# Side chains around a tyrosine: tuning a minibinder for a Vibrio protein

A tyrosine sits on one strand of our target, a DUF2251 domain-containing protein from Vibrio. It offers a binder two kinds of chemistry: an aromatic ring to lean against and a hydroxyl group for hydrogen bonds.

Target sequence: MRQLVVSAHHSETVTPGKEFEVESVSPLERYQAVFEDNGVNGTFYLMDEKKDGNPIATAFVIYRQDTAPQGEGELSILWAADASKVALLYNGMAKAYFDFSTYTGTCQSEECASARFIEFHEWNESFMDHFLG

Starting minibinder, 92 residues: SEVGEYLAERVQEETGVAVSKLKTPKGEELLQFQINDNALLSIRIKEVDGRFEITATAETRSSVETVSFTVSGAEEVTEEDIEAIADLIRRQ

Here is the predicted structure of the unmutated complex.
Amino acid sequence: MRQLVVSAHHSETVTPGKEFEVESVSPLERYQAVFEDNGVNGTFYLMDEKKDGNPIATAFVIYRQDTAPQGEGELSILWAADASKVALLYNGMAKAYFDFSTYTGTCQSEECASARFIEFHEWNESFMDHFLG
Amino acid sequence: SEVGEYLAERVQEETGVAVSKLKTPKGEELLQFQINDNALLSIRIKEVDGRFEITATAETRSSVETVSFTVSGAEEVTEEDIEAIADLIRRQ
Repeated sequence: MRQLVVSAHHSETVTPGKEFEVESVSPLERYQAVFEDNGVNGTFYLMDEKKDGNPIATAFVIYRQDTAPQGEGELSILWAADASKVALLYNGMAKAYFDFSTYTGTCQSEECASARFIEFHEWNESFMDHFLG
Repeated sequence: SEVGEYLAERVQEETGVAVSKLKTPKGEELLQFQINDNALLSIRIKEVDGRFEITATAETRSSVETVSFTVSGAEEVTEEDIEAIADLIRRQ
């Protein structure tokens, strides 16, 4: 039985499709992750304060209007011990991962188009090892 | 901000691209437009000495284009300013 070993953990009860925002600033303060539901899409934004021009490093669309989970759920943002790897979870299931130290990431959703600004890797839940003891 | 709300409304209206209203890690107002799978536009709005410094940046994997201007309030944002930002979006 493995336990979370993280430098930060933010969780909120949310209702997909009902406009909301969950944000988490990395313990290093340079990086931020924000999940936003704008009533159309649920999008996981990764921000780097030191990135030139646009602070958005990448954005993963997690669900669209017609694929949004029904009812309430728990949305979590986890920062690994190095405060540079971040994961998005919904009801304990991993949905997206990003590593600011390498600018690489992946997301489970078929909605996540691969044409972001980063090296996009095939989905592999083993990245959760970064957040577990 | 009033300037941010105006820009969000007008750019979304002119382009049809939905806006996301975010804040940077330092708490600065950021408007985000997902142009397509390959391109994003952000509008960073920074208040300095009672004025708003506006920086709109369109970014793809291989390019960065920026439009900047400064206003004292939403009423000073010109149609030319709006069209310049909208053109950044349309060029992507």

The structures and binding outcomes described here all come from computation, and none has been measured.

At the start, binder residues S20, L22 and Q32 meet that tyrosine, target Y45. Binder L40 rests against target I56 and F117, while binder E59 forms a salt bridge with target K51. Each round makes one replacement in the binder and compares the result with the best design so far.

## Round 1: R61E

R61E is predicted to be tolerated, with no real change in rank. The binder's loop arginine only grazes target R116, F117 and I118, and glutamate grazes the first two. An acid near R116 might seem attractive, but the contact is probably too marginal to matter. The binder keeps R61.

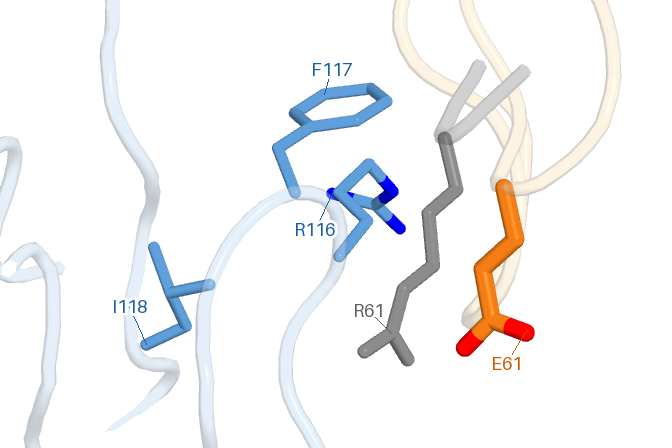
R61E beside target R116, F117 and I118, with the old side chain in gray, the new one in orange and target residues in blue. Here and below, any dashes link polar atoms that lie close in one sampled model; the discussion ignores those that don't recur across predictions.

## Round 2: V19T

V19T is expected to leave affinity about the same. Valine in this binder loop brushes target N38, whereas the similarly sized but more polar threonine has no lasting partner. Elsewhere, binder K23 gains a backbone hydrogen bond to target Q32, and binder S42 loses its packing against target N54. V19 stays.

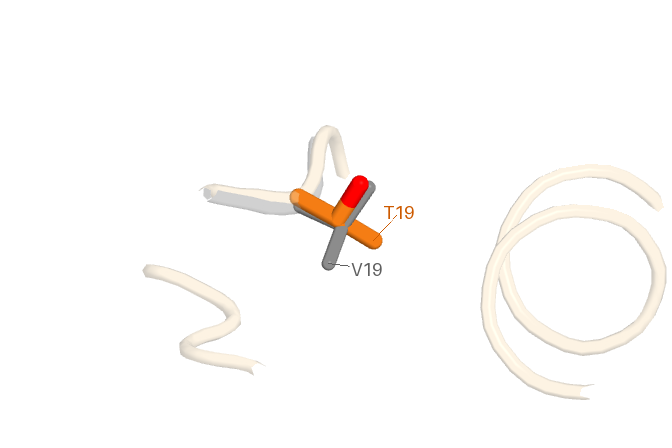
V19T, with no target residue near enough to draw.

## Round 3: K21R

K21R, on the binder's first strand, is predicted to be neutral. Lysine and arginine are both positive, and both make only glancing contact with target E21 and E36. Neither forms a steady salt bridge with those acids, and the replacement is not kept.

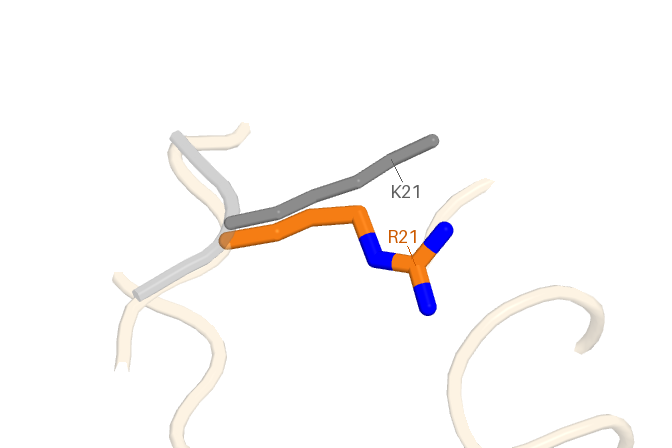
K21R, with no target residue close enough to appear.

## Round 4: E59D

The prediction for E59D is that it is tolerated, without a clear gain. Although shorter than glutamate, aspartate on the binder's fourth strand preserves the salt bridge to target K51. It also nestles against target N54, and binder P25 picks up target R30. Either acid seems to serve, and E59 remains.

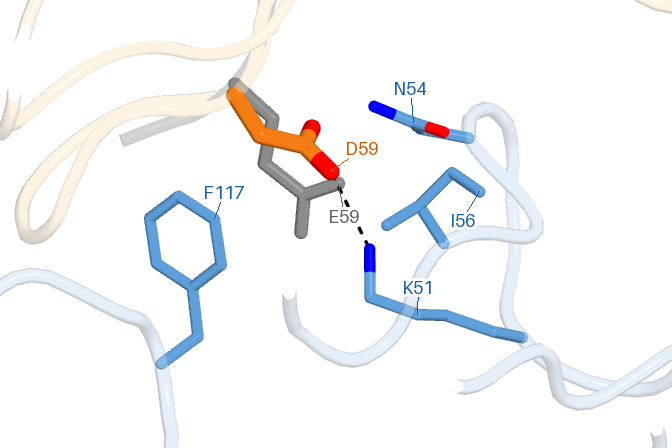
E59D with target K51, N54, I56 and F117.

## Round 5: R44H

Little change in affinity is expected from R44H. Arginine on the binder's third strand skims target G53 and P55, while histidine makes no consistent contact. Binder K23 gains a backbone hydrogen bond to target Q32 and binder R61 settles against target R116, but binder P25 loses target M47. The starting design stands.

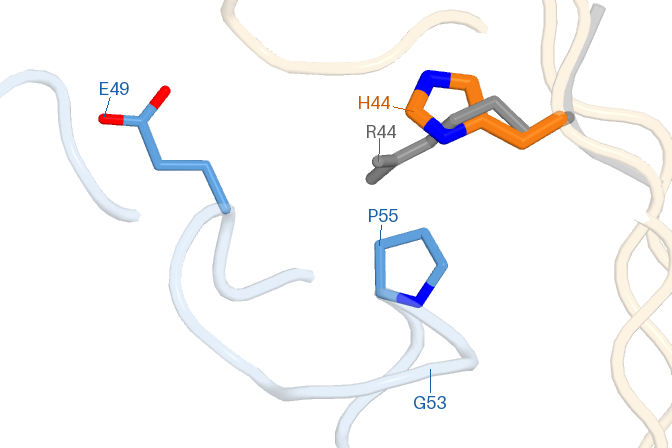
R44H near target E49, G53 and P55.

## Round 6: E59G

E59G is predicted to be damaging. Glycine cannot make glutamate's salt bridge to target K51, and its flexibility generally suits strands poorly. Either could explain why it fares worse than aspartate does, but the complex cannot be modelled confidently, so both reasons are inferences. The replacement is dropped.

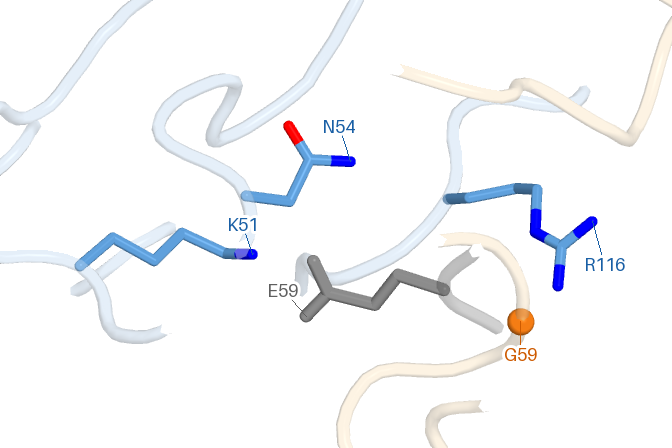
E59G with target K51, N54 and R116.

## Round 7: L22Y

L22Y is expected to reduce affinity. Leucine on the binder's first strand lies against target Y45 and M47, a good match for its nonpolar branches. Tyrosine's larger, rigid ring may not fit there, though no reliable bound arrangement is available to show this. L22 is retained.

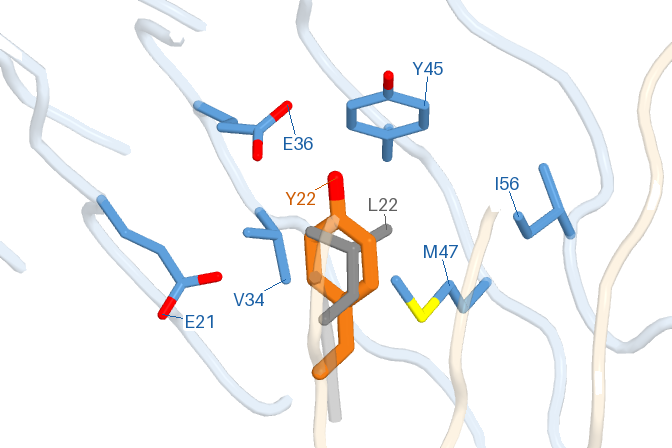
L22Y among target residues including E36, Y45 and M47.

## Round 8: Q32S

Q32S is predicted to be highly advantageous. Glutamine on the binder's second strand simply leans on target Y45, whereas serine keeps that contact and adds a hydrogen bond to it.

Other contacts appear too: binder A18 meets target V40, binder V19 makes a backbone hydrogen bond to target N38, and binder R61 rests on target F117. The shorter side chain plausibly lets the surfaces settle closer together. This becomes the best design so far.

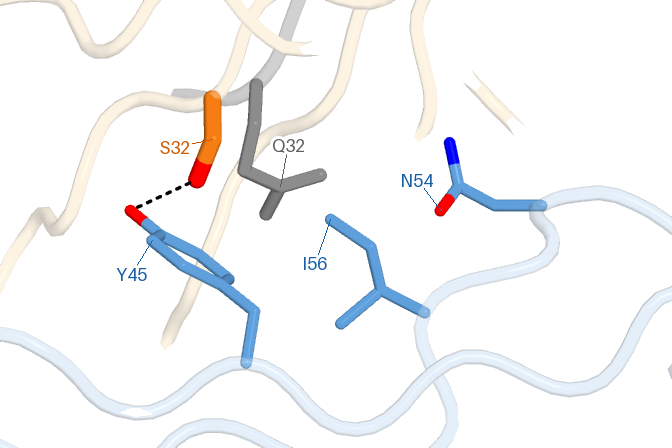
Q32S with target Y45, N54 and I56.

## Round 9: S32L

Lower affinity is expected with S32L. Leucine contacts target Y45 and I56 but gives up serine's hydrogen bond. Binder E59 gains a hydrogen bond to target N54, yet binder A18 and V19 lose their new contacts, and binder S20 loses its packing with Y45. Taken with glutamine, this suggests the position prefers something small and polar. S32 stays.

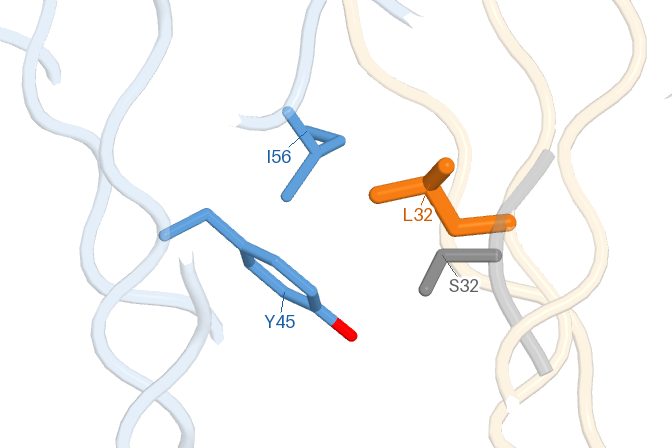
S32L beside target Y45 and I56.

## Round 10: A39T

A39T is expected to enhance affinity. Alanine on the binder's third strand has no regular target partner, and threonine only just reaches target R116. Binder E59 gains a hydrogen bond to target N54, while packing is lost between binder S42 and N54, and between binder R61 and target F117.

These contacts do not clearly explain the gain, though threonine's general liking for strands may contribute. The best design so far is now Q32S + A39T.

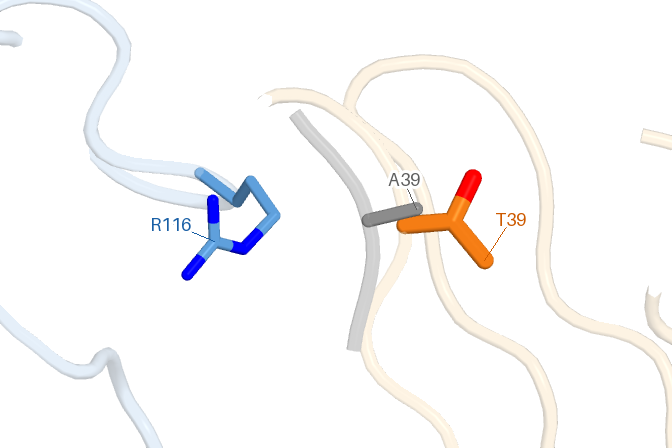
A39T next to target R116.

## Round 11: T39Y

T39Y is predicted to be damaging. Tyrosine, like threonine, makes only faint contact with target R116, so the contacts leave the difference unexplained. A compact, branched side chain may suit this spot better than either alanine or a large ring. T39 is carried forward.

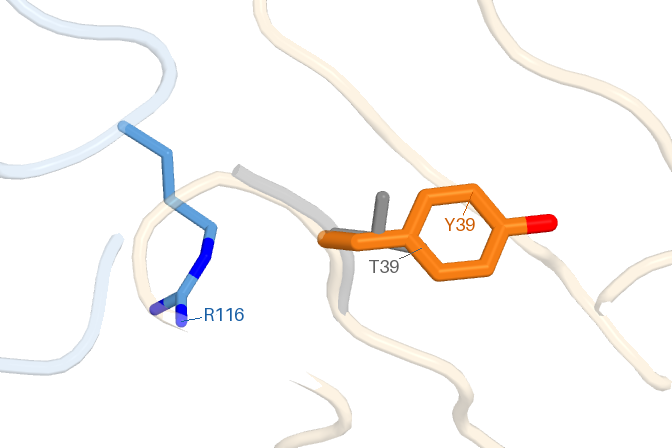
T39Y next to target R116.

## Round 12: Q34P

Q34P is expected to reduce affinity sharply. In the best design so far, this glutamine on the binder's second strand forms a hydrogen bond with target R116. Proline merely brushes target Y45, and binder P25 loses contact with target P55. Proline also lacks a backbone amide hydrogen, so it may disrupt the binder's sheet. It is not kept.

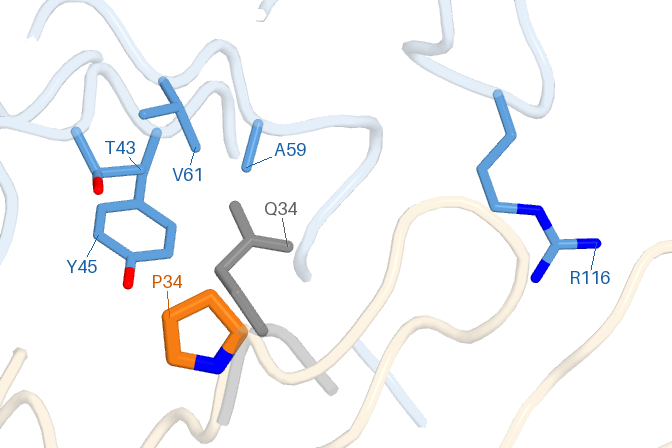
Q34P with target T43, Y45, A59, V61 and R116.

## Round 13: S20Y

S20Y is predicted to be severely damaging. Serine on the binder's first strand makes hydrogen bonds to both target E36 and Y45 and sits snugly against the latter. Tyrosine carries its hydroxyl much farther out, probably too far for the same bonds. No trustworthy placement emerges for this variant, and it is set aside.

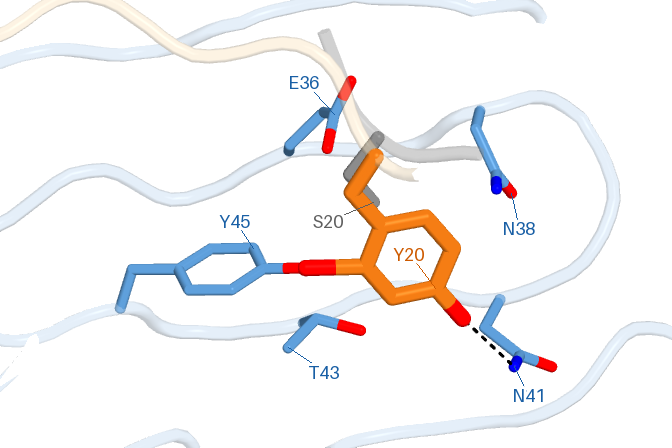
S20Y with target E36, N38, N41, T43 and Y45.

## Round 14: S20A

A large loss of affinity is expected from S20A. Alanine still touches target Y45, but the hydrogen bonds to E36 and Y45 disappear, and binder L40 loses target F117. Since alanine is essentially serine without the hydroxyl, small size alone seems insufficient. The position appears to need a hydroxyl close to the backbone, and S20 remains.

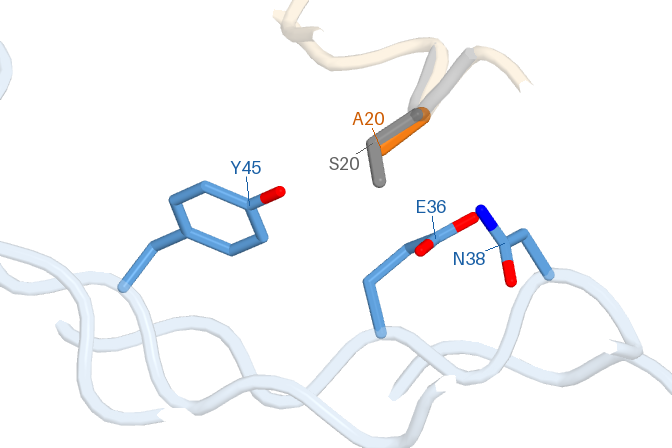
S20A with target E36, N38 and Y45.

## Round 15: S42P

S42P, on the binder's third strand, is predicted to be damaging. Serine's hydrogen bond to target N54 gives way to simple packing. Binder Q34, R44 and R61 gain contacts with target N41, P55 and F117 respectively, while binder P25 loses P55 and binder L40 loses F117. The missing hydrogen bond, proline's strain on the strand, or both may outweigh the additions. S42 stays.

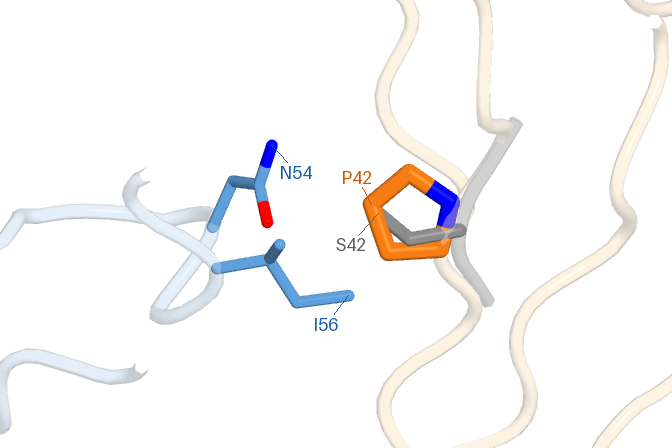
S42P beside target N54 and I56.

## Round 16: N38Y

N38Y is predicted to be tolerated, ranking about level with the best design so far. This residue on the binder's third strand trades a fleeting contact with target R116 for one with target A115. It probably lies too near the rim for the added bulk to count, and N38 is retained.

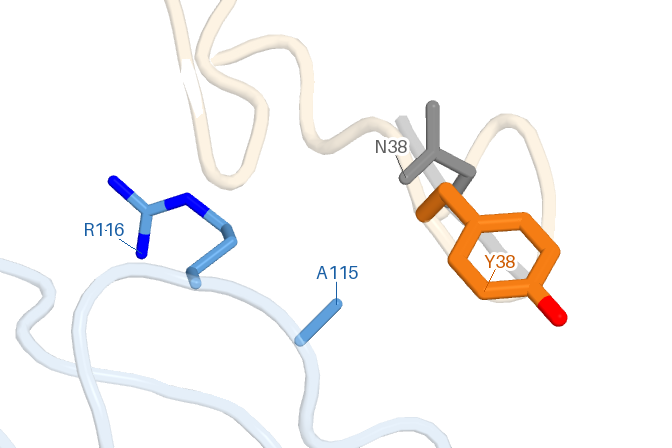
N38Y near target A115 and R116.

## Round 17: L40K

L40K is expected to reduce affinity greatly. Leucine on the binder's third strand fits against the nonpolar target residues I56 and F117. Lysine still meets F117, but swaps packing with I56 for a hydrogen bond to its backbone.

Binder S32 also loses its hydrogen bond to target Y45, binder P25 loses target P55, and binder R61 ends up near the like charge of target R116. Placing a charge on this greasy patch likely unsettles the wider interface. L40 is kept.

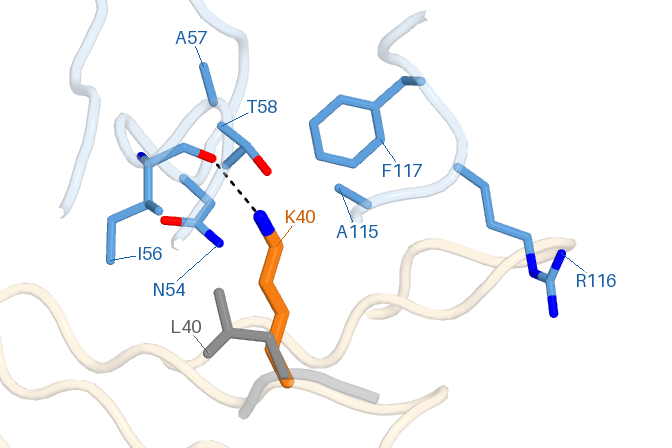
L40K among target residues including I56, R116 and F117.

## Round 18: Q34I

Q34I is predicted to be advantageous. Glutamine's hydrogen bond to target R116 is replaced by light contacts with target T43, Y45, A59, V61 and A115. None clearly explains the gain, but isoleucine may suit both this largely nonpolar surface and the binder's strand. The hydrogen bond thus looks dispensable, which suggests that proline's trouble here lies more in the backbone. Q34I is kept.

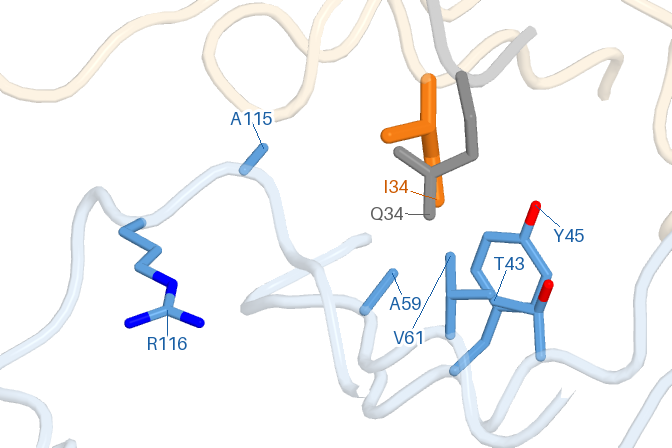
Q34I with target T43, Y45, A59, V61, A115 and R116.

## The top-ranked design

The best design overall is Q32S + Q34I + A39T. It ranks far above the start, and its interface is predicted with confidence.

Final sequence: SEVGEYLAERVQEETGVAVSKLKTPKGEELLSFIINDNTLLSIRIKEVDGRFEITATAETRSSVETVSFTVSGAEEVTEEDIEAIADLIRRQ

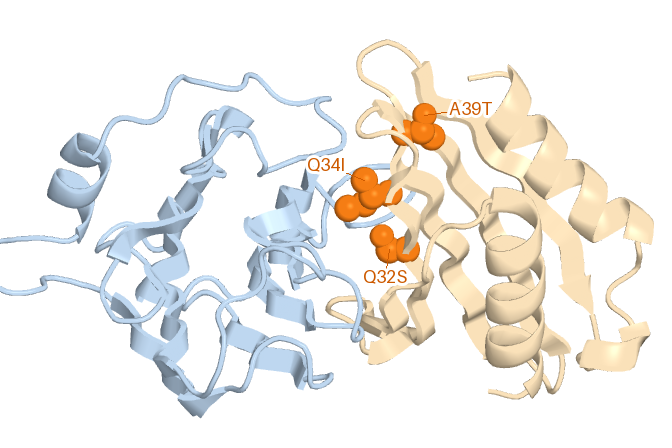
The final complex, with the target in pale blue, the binder in pale orange and side chains that differ from the start as orange spheres.

## What this target wants from a binder

Around target Y45, the predictions favor small hydroxyl side chains. Binder S20 makes hydrogen bonds to target E36 and Y45, and binder S32 also bonds to Y45. Nonpolar contacts accompany them, with binder L22 against target Y45 and M47, and binder L40 against target I56 and F117.

The predictions also favor serine at binder position 42, facing target N54, and either acid at 59, facing target K51. Isoleucine at binder position 34 and threonine at 39 help despite only light contact, perhaps because such branched residues suit strands. The replacements tried at binder positions 19, 21, 38, 44 and 61 make little difference.

In the binder, the predictions argue against proline at strand positions 34 and 42, glycine at 59, and bulky tyrosine at 20, 22 or 39. They also disfavor lysine at 40 and the loss of the serine hydroxyl at either 20 or 32.